The target is a bacterial glutathione S-transferase.

Target sequence: MIAPRLEDCVNDLCPITRRPVSPDALTYYKGKVVGFADRQARDTFLAAMLAFETAIQPPPEVRYSMPLKKRQKELEAA

Starting antibody Fv, with heavy (H:) and light (L:) chains each numbered sequentially: VH: EVQLVESGGGLVQPGGSLRLSCAASGFTFTVYFMHWVRQAPGKGLEWVASIITLFGHTSYADSVKGRFTISADTSKNTAYLQMNSLRAEDTAVYYCAREQYDGELIPGERPLGFDYWGQGTLVTVSS VL: DIQMTQSPSSLSASVGDRVTITCRASQSISSYLAWYQQKPGKAPKLLIYSASTLQSGVPSRFSGSRSGTDFTLTISSLQPEDFATYYCQQLSSTPLTFGQGTKVEIK

Predicted complex (target, then binder):
């Protein structure tokens, strides 16, 4: 269990707010480090992605793609 | 096919209110940033507001903050722009636009561009 | 707020000419820039996103490039259907500002 590091972050802008990623608002998602502008944005993302993946089972556009459900379970366990 | 259809434009007096609608079809509305962009007659493009319902996030241009409210009804695949305290300088064609999402890891991970636009609805604010 | 300074404001060119339009951002926007074409009475059409990536269905004579905060749209051989107004837009931070536009007219 290694704390996520800003240098491993795959994005430089918060996907929600478009503000710069903060080292205080990182998370692992699908095996990658994803960053947010603040902890509120991170928590909003995590809650939304759980609800979204639950609602769209299976995904209409991606047929090789059941990793979203698997990754969501892994995120919840972490 | 992806379509965006704006409606609700018209003539209104200064200080009045108007609500625009953007009916979306052909895509999963909730995972895209949706935008309003306006263009005054003979002028350039001005971004007005955005919403993404997946995250419940909205943002506004300073020129409309406190007067305009962007919202959405996901059951109808429709975005709205409530415009209050209208001024003459709000006179414009209002476009609804979708920001691209390329199906990667998360929505909004990389800002791309606005790939689909409606045909616009004219708002005229005249005294 | 990030200002996008687009130049020239208009230009005249002949079919077959190489046309170059420039946008300068007032601060770093990484590669988060799009180019649009707009014809009178129509909605804008996306040409280029991420500074240099061609949108699907857009002819290969259109290209985009970046040098620092300077961004360039190039039309390698102007066609009759390319006479329009072109806009850049930064998508790095809200407000998502557009350049003032460049009107490309037939000479």
């Amino acid at each position: 269990m290694i704390a996520p590091r800003l240098e491993d972050c795959v994005n430089d802008l918060c996907p929600i707010t478009r503000r710069p990623v903060s080292p205080d608002a990182l998370t692992y998602y699908k095996g990658k480090v994803v960053g947010f502008a603040d902890r509120q944005a991170r928590d909003t993302f995590l809650a939304a992605m759980l609800a979204f993946e639950t609602a769209i089972q299976p995904p209409p556009e991606v047929r090789y793609s059941m990793p979203l459900k698997k990754r969501q379970k892994e995120l919840e366990a972490a | 096919e992806v379509q965006l259809v704006e409606s609700g434009g018209g003539l209104v007096q200064p200080g009045g209110s108007l609500r625009l609608s953007c009916a979306a079809s052909g895509f999963t509305f909730t995972v895209y940033f949706m935008h309003w962009v306006r263009q005054a007659p003979g002028k350039g493009l001005e971004w007005v507001a955005s919403i993404i319902t997946l995250f419940g996030h909205t943002s506004y241009a300073d020129s409309v903050k406190g007067r305009f409210t962007i919202s959405a009804d996901t059951s109808k695949n429709t975005a709205y722009l409530q415009m209050n305290s209208l001024r003459a300088e709000d006179t414009a064609v209002y476009y609804c636009a979708r920001e691209q999402y390329d199906g990667e890891l998360i929505p909004g991970e990389r800002p791309l561009g606005f790939d689909y636009w409606g045909q616009g609805t004219l708002v005229t604010v005249s005294s | 707020d990030i200002q996008m300074t687009q130049s020239p404001s208009s230009l005249s060119a002949s079919v077959g000419d190489r046309v170059t339009i420039t946008c300068r951002a007032s601060q770093s926007i990484s590669s988060y820039l799009a180019w649009y074409q707009q014809k009178p009475g129509k909605a804008p059409k996306l040409l280029i996103y991420s500074a240099s990536t061609l949108q699907s269905g857009v002819p290969s004579r259109f290209s985009g490039s970046r040098s620092g905060t300077d961004f360039t749209l190039t039309i390698s051989s102007l066609q009759p259907e390319d006479f329009a107004t072109y806009y850049c837009q930064q998508l790095s931070s809200t407000p998502l500002t557009f350049g003032q536009g460049t009107k490309v007219e037939i000479k």

All structures and binding effects described here are predicted by computation; none has been measured in a laboratory.

## Trial 1

Q: In CDR-H2, H:Phe55 packs against the target's Ile16, Phe45 and Ala48. What does the mutation H:F55L do?

A: Predicted binding is weaker than for the starting design, which remains the running best. The variant has no reliable pose. Leucine is hydrophobic too, but probably fills this nonpolar patch less well than a broad aromatic ring.

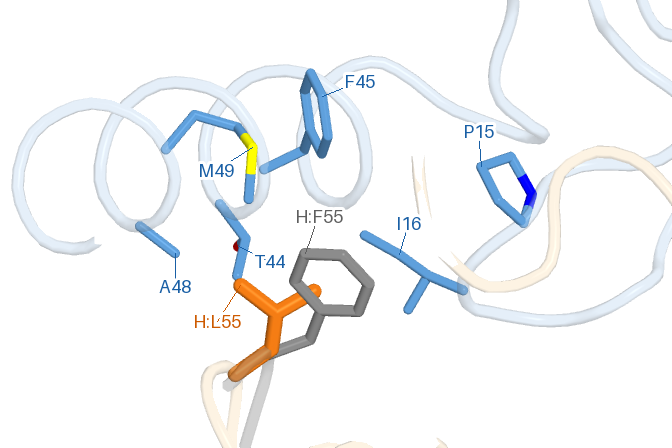
H:F55L near the target's Ile16, Phe45 and Ala48, with the old side chain gray, the new one orange and target residues blue. Only one of the repeated predictions is pictured each time, with dashes for its possible hydrogen bonds; the text counts only contacts that most of the models share.

## Trial 2

Q: H:Leu105 in CDR-H3 rests against the target's Tyr29 and Lys30. How does H:L105V compare?

A: Predicted binding is essentially unchanged, and leucine stays. Valine only grazes target Tyr29 and Met49, which suggests that leucine's closer packing contributes little.

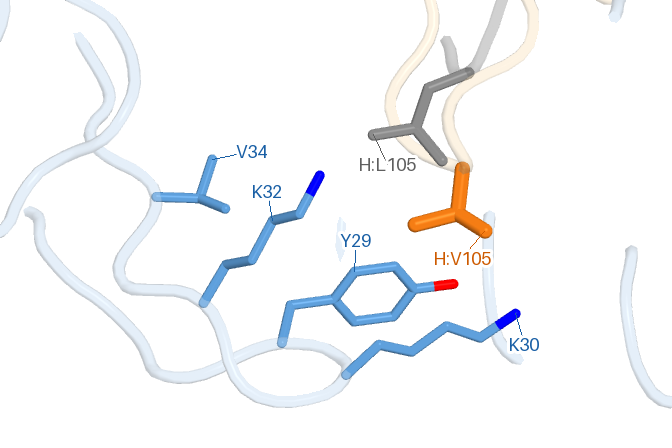
H:L105V with the target's Tyr29, Lys30, Lys32 and Val34.

## Trial 3

Q: H:Glu99 in CDR-H3 forms a salt bridge with the target's Arg18. What follows from H:E99D?

A: The mutation is expected to hurt and is dropped. No dependable pose emerges. Aspartate keeps the charge but is one methylene shorter, so it may not reach the arginine properly.

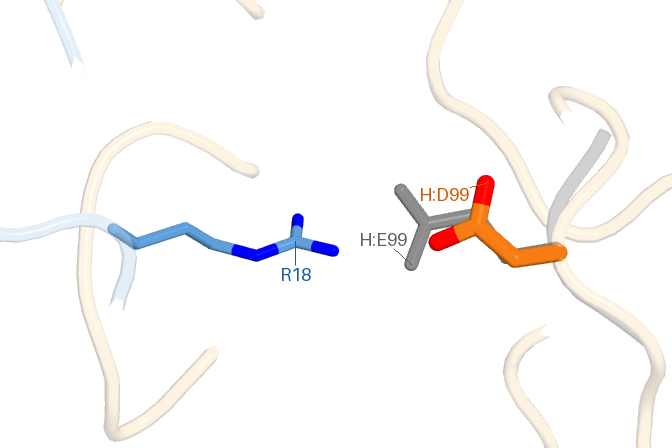
H:E99D beside the target's Arg18, with the variant overlaid on the earlier pose.

## Trial 4

Q: In CDR-L1, L:Tyr32 hydrogen-bonds to the target's Asp12 and packs on Asp12 and Leu13. How does L:Y32R fare?

A: It scores about level with the running best, so tyrosine is retained. Arginine makes a salt bridge with Asp12 and still lies against Leu13, while packing on target Arg18 passes from H:Pro111 to L:Leu96. One polar partner for Asp12 apparently substitutes for another.

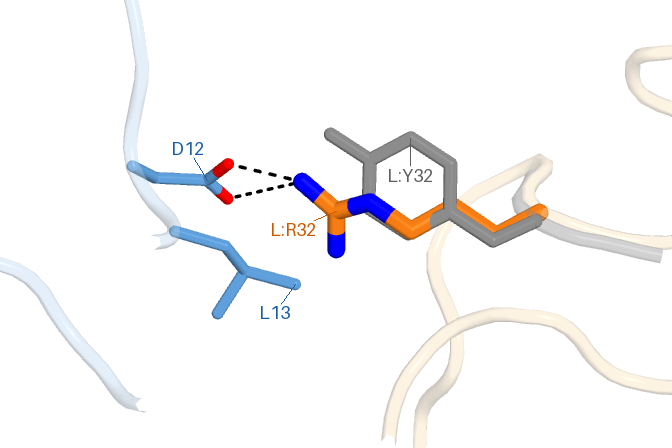
L:Y32R with the target's Asp12 and Leu13.

## Trial 5

Q: What happens when H:E99R replaces the glutamate that pairs with the target's Arg18?

A: Predicted binding is reduced, and glutamate stays. The variant's placement is uncertain, but repulsion between the two arginines is a plausible cause. Taken with the aspartate result, this suggests that both charge and reach matter.

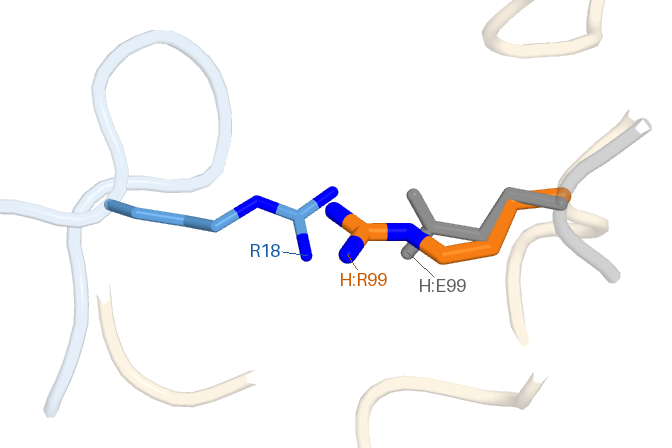
H:E99R beside the target's Arg18, with the variant overlaid on the earlier pose.

## Trial 6

Q: H:F55N changes the ring that contacts the target's Ile16, Phe45 and Ala48. What is the effect?

A: The variant scores far below the running best and is discarded. It yields no trustworthy pose. Asparagine is both smaller and polar, which probably suits this hydrophobic patch even less than leucine does.

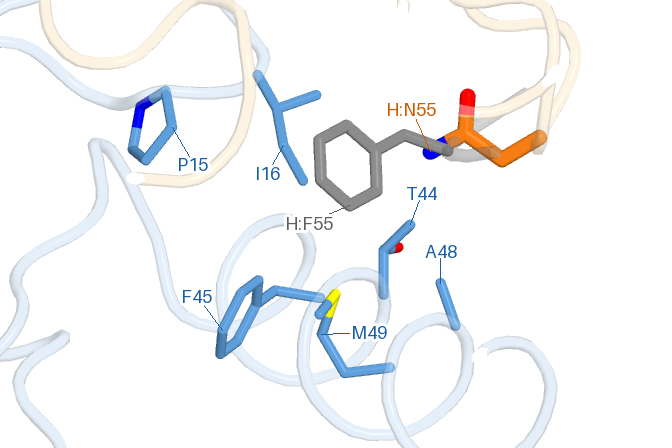
H:F55N near the target's Ile16, Phe45 and Ala48, with the variant overlaid on the earlier pose.

## Trial 7

Q: H:Thr53 in CDR-H2 has no consistent contact with the target. What comes of H:T53A?

A: Predicted binding is stronger, and this variant becomes the running best. Alanine makes no stable contact either, but the pose shifts. Direct contacts do not explain the gain; a smaller side chain may let the loop settle differently.

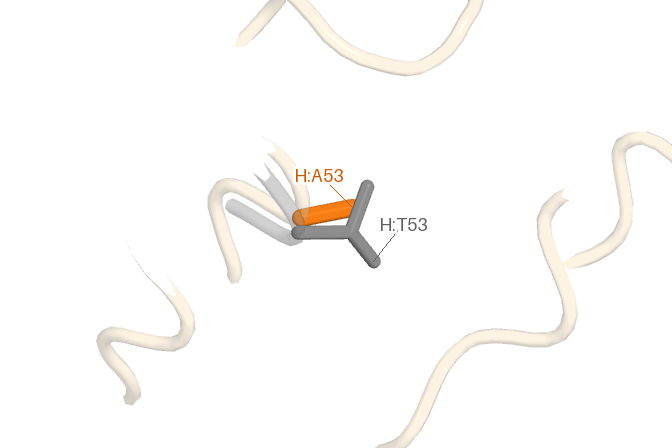
H:T53A, with no target residue near enough to be drawn.

## Trial 8

Q: L:Tyr32 packs on the target's Asp12 and Leu13 and hydrogen-bonds to Asp12. How does L:Y32F compare?

A: The mutation is computed to be unfavorable and is not kept. Phenylalanine still packs on Leu13, but the Asp12 contacts disappear and the pose moves. Since arginine is tolerated here, a hydrogen-bond donor for Asp12 seems to matter more than the ring.

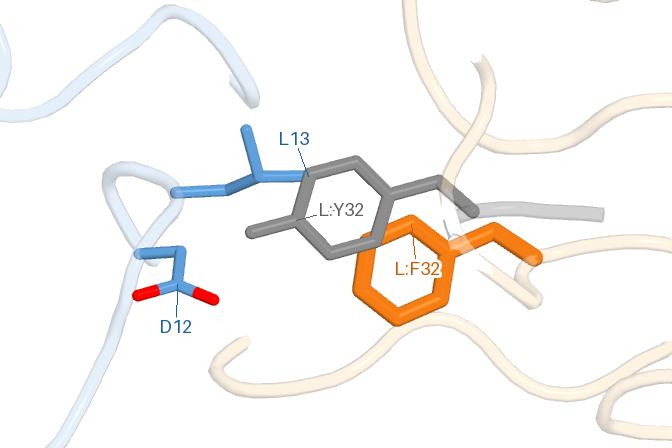
L:Y32F with the target's Asp12 and Leu13.

## Trial 9

Q: H:Gly103 in CDR-H3 makes no lasting contact with the target. What does H:G103D do?

A: Predicted binding is improved, so H:G103D joins H:T53A in the running best. Aspartate shows no persistent contact in this model, leaving the cause open. It might restrain the loop or complement the target's positive charges.

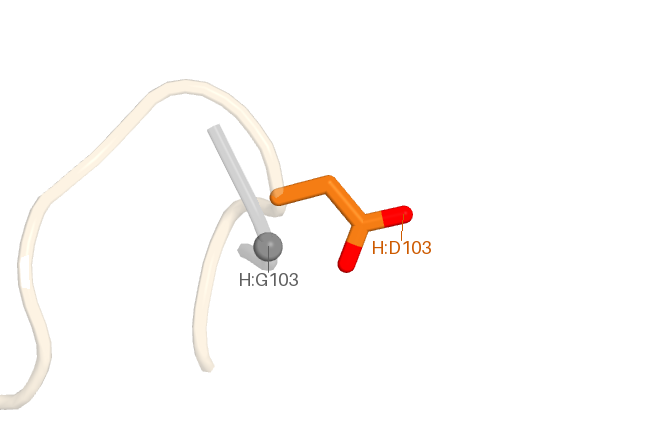
H:G103D, with no target residue near enough to be drawn.

## Trial 10

Q: In the running best, H:Pro111 of CDR-H3 packs on the target's Leu13. How does H:P111D fare?

A: Predicted binding is much weaker, and proline stays. Aspartate loses that contact, although H:His57 gains a hydrogen bond to the backbone of target Ile16 and H:Ile106 gains packing on target Pro15. Proline probably provides both nonpolar contact and a loop shape that aspartate cannot maintain.

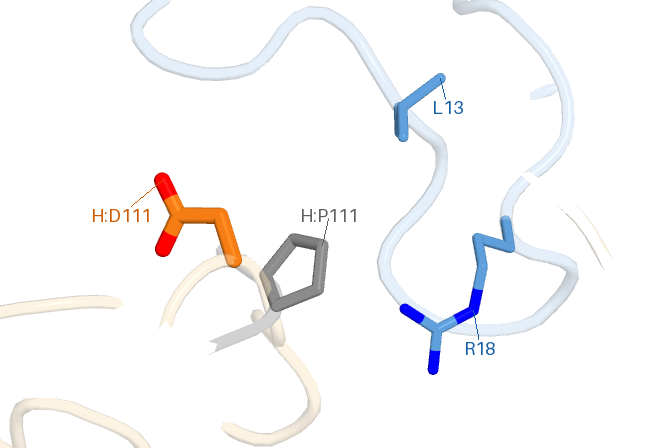
H:P111D with the target's Leu13 and Arg18.

## Trial 11

Q: L:Ser92 in CDR-L3 only brushes the target's Leu13 and Arg18. What follows from L:S92I?

A: It scores below the running best and is set aside. Isoleucine packs on Leu13, and H:Phe33 and H:Pro111 gain packing on Arg18, but the backbone of L:Leu91 loses its hydrogen bond to Arg18. That loss may outweigh the added packing.

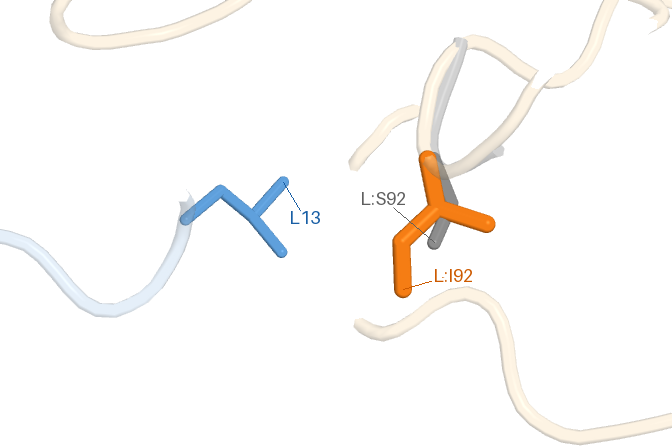
L:S92I beside the target's Leu13, with the old binder overlaid on the new pose.

## Trial 12

Q: H:Phe55 now contacts the target's Met49 as well as Ile16, Phe45 and Ala48. What does H:F55L do in this background?

A: Predicted binding is greatly reduced, so phenylalanine remains. Leucine holds on to Ile16 and Phe45 but loses Ala48 and Met49, and the pose shifts. H:Leu54 picks up Met49, H:His57 hydrogen-bonds to the Ile16 backbone, and H:Ile106 packs on target Lys32. These gains apparently cannot replace a ring spanning the patch.

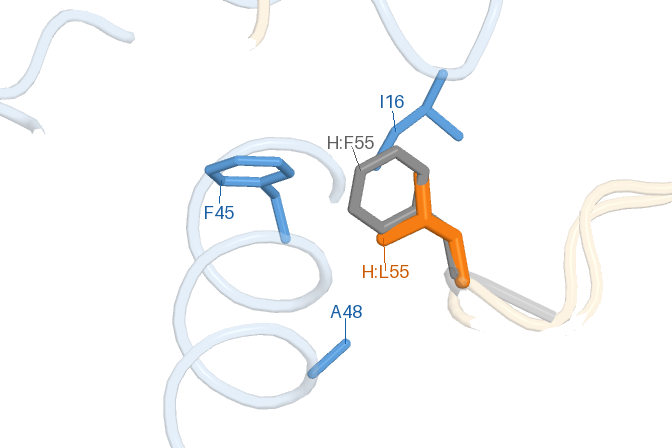
H:F55L with the target's Ile16, Phe45 and Ala48, the old binder overlaid on the new pose.

## Trial 13

Q: H:Phe33 in CDR-H1 lightly touches the target's Pro15, Ile16 and Arg18. What is the effect of H:F33H?

A: The mutation is expected to help and is carried into the running best. Histidine hydrogen-bonds to the backbone of Pro15. Its ring nitrogen can donate to a carbonyl, which phenylalanine cannot do, probably turning a loose contact into a specific one.

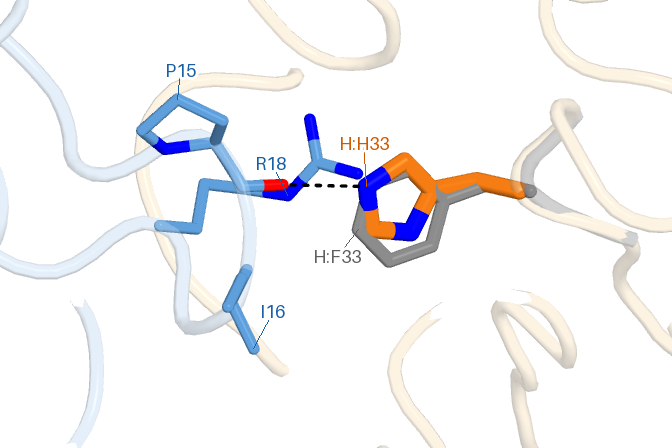
H:F33H with the target's Pro15, Ile16 and Arg18, the old binder overlaid on the new pose.

## Trial 14

Q: H:Arg110 in CDR-H3 makes only glancing contact with the target's Val10. How does H:R110H compare?

A: Predicted binding is about the same, and arginine is kept. Histidine has no regular contact with the target, so the original touch seems to be worth little in this design.

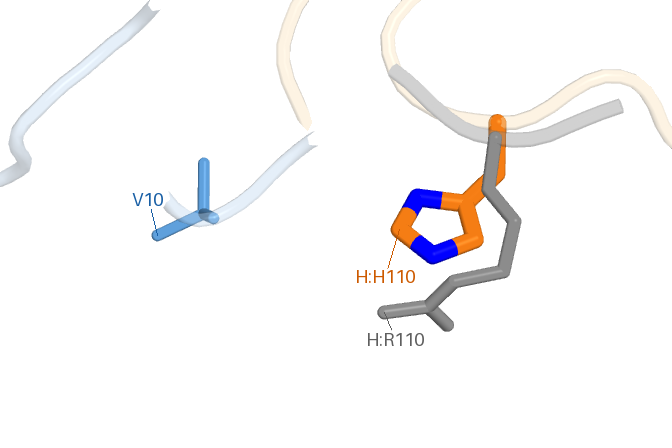
H:R110H near the target's Val10.

## Trial 15

Q: H:Glu99 still forms its salt bridge with the target's Arg18. What comes of H:E99D in the current running best?

A: The mutation is computed to be strongly unfavorable and is dropped. Once again no reliable pose is found. The changes elsewhere do not appear to relax the need for glutamate's reach.

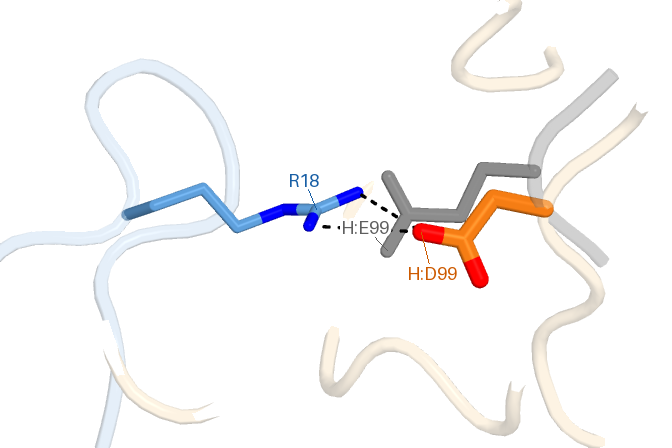
H:E99D beside the target's Arg18.

## Trial 16

Q: H:Glu109 in CDR-H3 packs against the target's Asn11. What does H:E109L do?

A: The variant scores above the running best and replaces it. Leucine packs on target Val10 as well as Asn11. H:Gln100 gains a hydrogen bond to target Lys69 and H:Arg110 gains one to the Val10 backbone, while H:Ile106 loses contact with target Val34. A nonpolar side chain probably suits Val10 better than a carboxylate, and may help seat the loop.

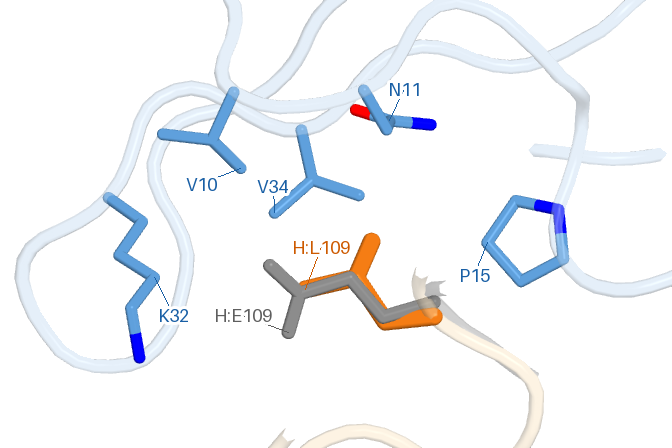
H:E109L with the target's Val10, Asn11, Pro15, Lys32 and Val34.

## Trial 17

Q: L:Ser92 is still in marginal contact with the target's Leu13 and Arg18. How does L:S92F fare?

A: Predicted binding is effectively unchanged, and serine stays. Phenylalanine packs on Leu13, and H:Pro111 gains packing on Arg18. Unlike isoleucine, it spares the L:Leu91 hydrogen bond, which may explain why it is tolerated. Neither substitution suggests a benefit from more packing here.

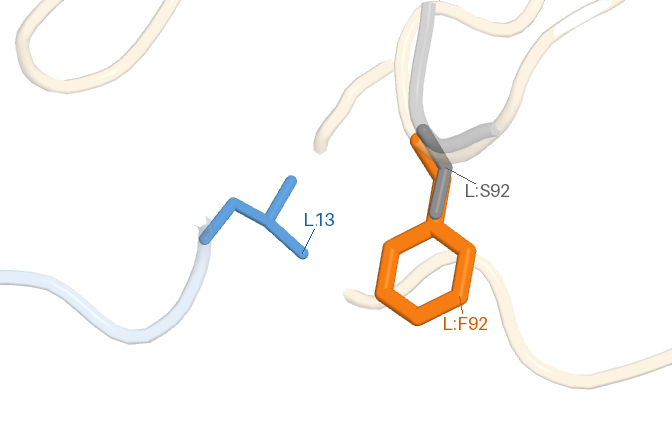
L:S92F beside the target's Leu13.

## What this target wants

The overall best design carries H:F33H/T53A/G103D/E109L. It scores far above the starting design, and its interface is predicted with confidence.

Final sequence: VH: EVQLVESGGGLVQPGGSLRLSCAASGFTFTVYHMHWVRQAPGKGLEWVASIIALFGHTSYADSVKGRFTISADTSKNTAYLQMNSLRAEDTAVYYCAREQYDDELIPGLRPLGFDYWGQGTLVTVSS VL: DIQMTQSPSSLSASVGDRVTITCRASQSISSYLAWYQQKPGKAPKLLIYSASTLQSGVPSRFSGSRSGTDFTLTISSLQPEDFATYYCQQLSSTPLTFGQGTKVEIK

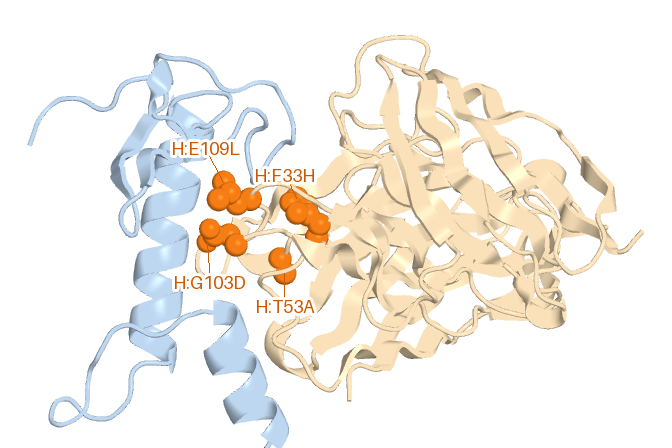
The whole final complex, with the target pale blue, the binder pale orange and side chains that differ from the start as orange spheres.

The predictions favor a large aromatic side chain, H:Phe55, across the target's Ile16, Phe45, Ala48 and Met49, and an acid with the reach of H:Glu99 facing target Arg18. They also favor donors at L:Tyr32 for target Asp12 and at H:His33 for the backbone of target Pro15.

Nonpolar H:Leu109 against target Val10 and Asn11 is preferred, as are proline at H:111 and the small H:Ala53, which seems to act indirectly. In the final model, H:Asp103 forms a salt bridge with target Lys32 and a backbone hydrogen bond to target Lys69, though neither is seen when it is introduced. Further contacts, including H:Tyr32 with target Gln72 and H:Leu54 with target Phe52, are untested by mutation.

The predictions argue against smaller or polar replacements for H:Phe55, shortening or reversing the charge of H:Glu99, removing the donor at L:Tyr32, and putting an acid at H:111. Added bulk at L:Ser92 brings no computed gain and can cost the neighboring backbone hydrogen bond to target Arg18.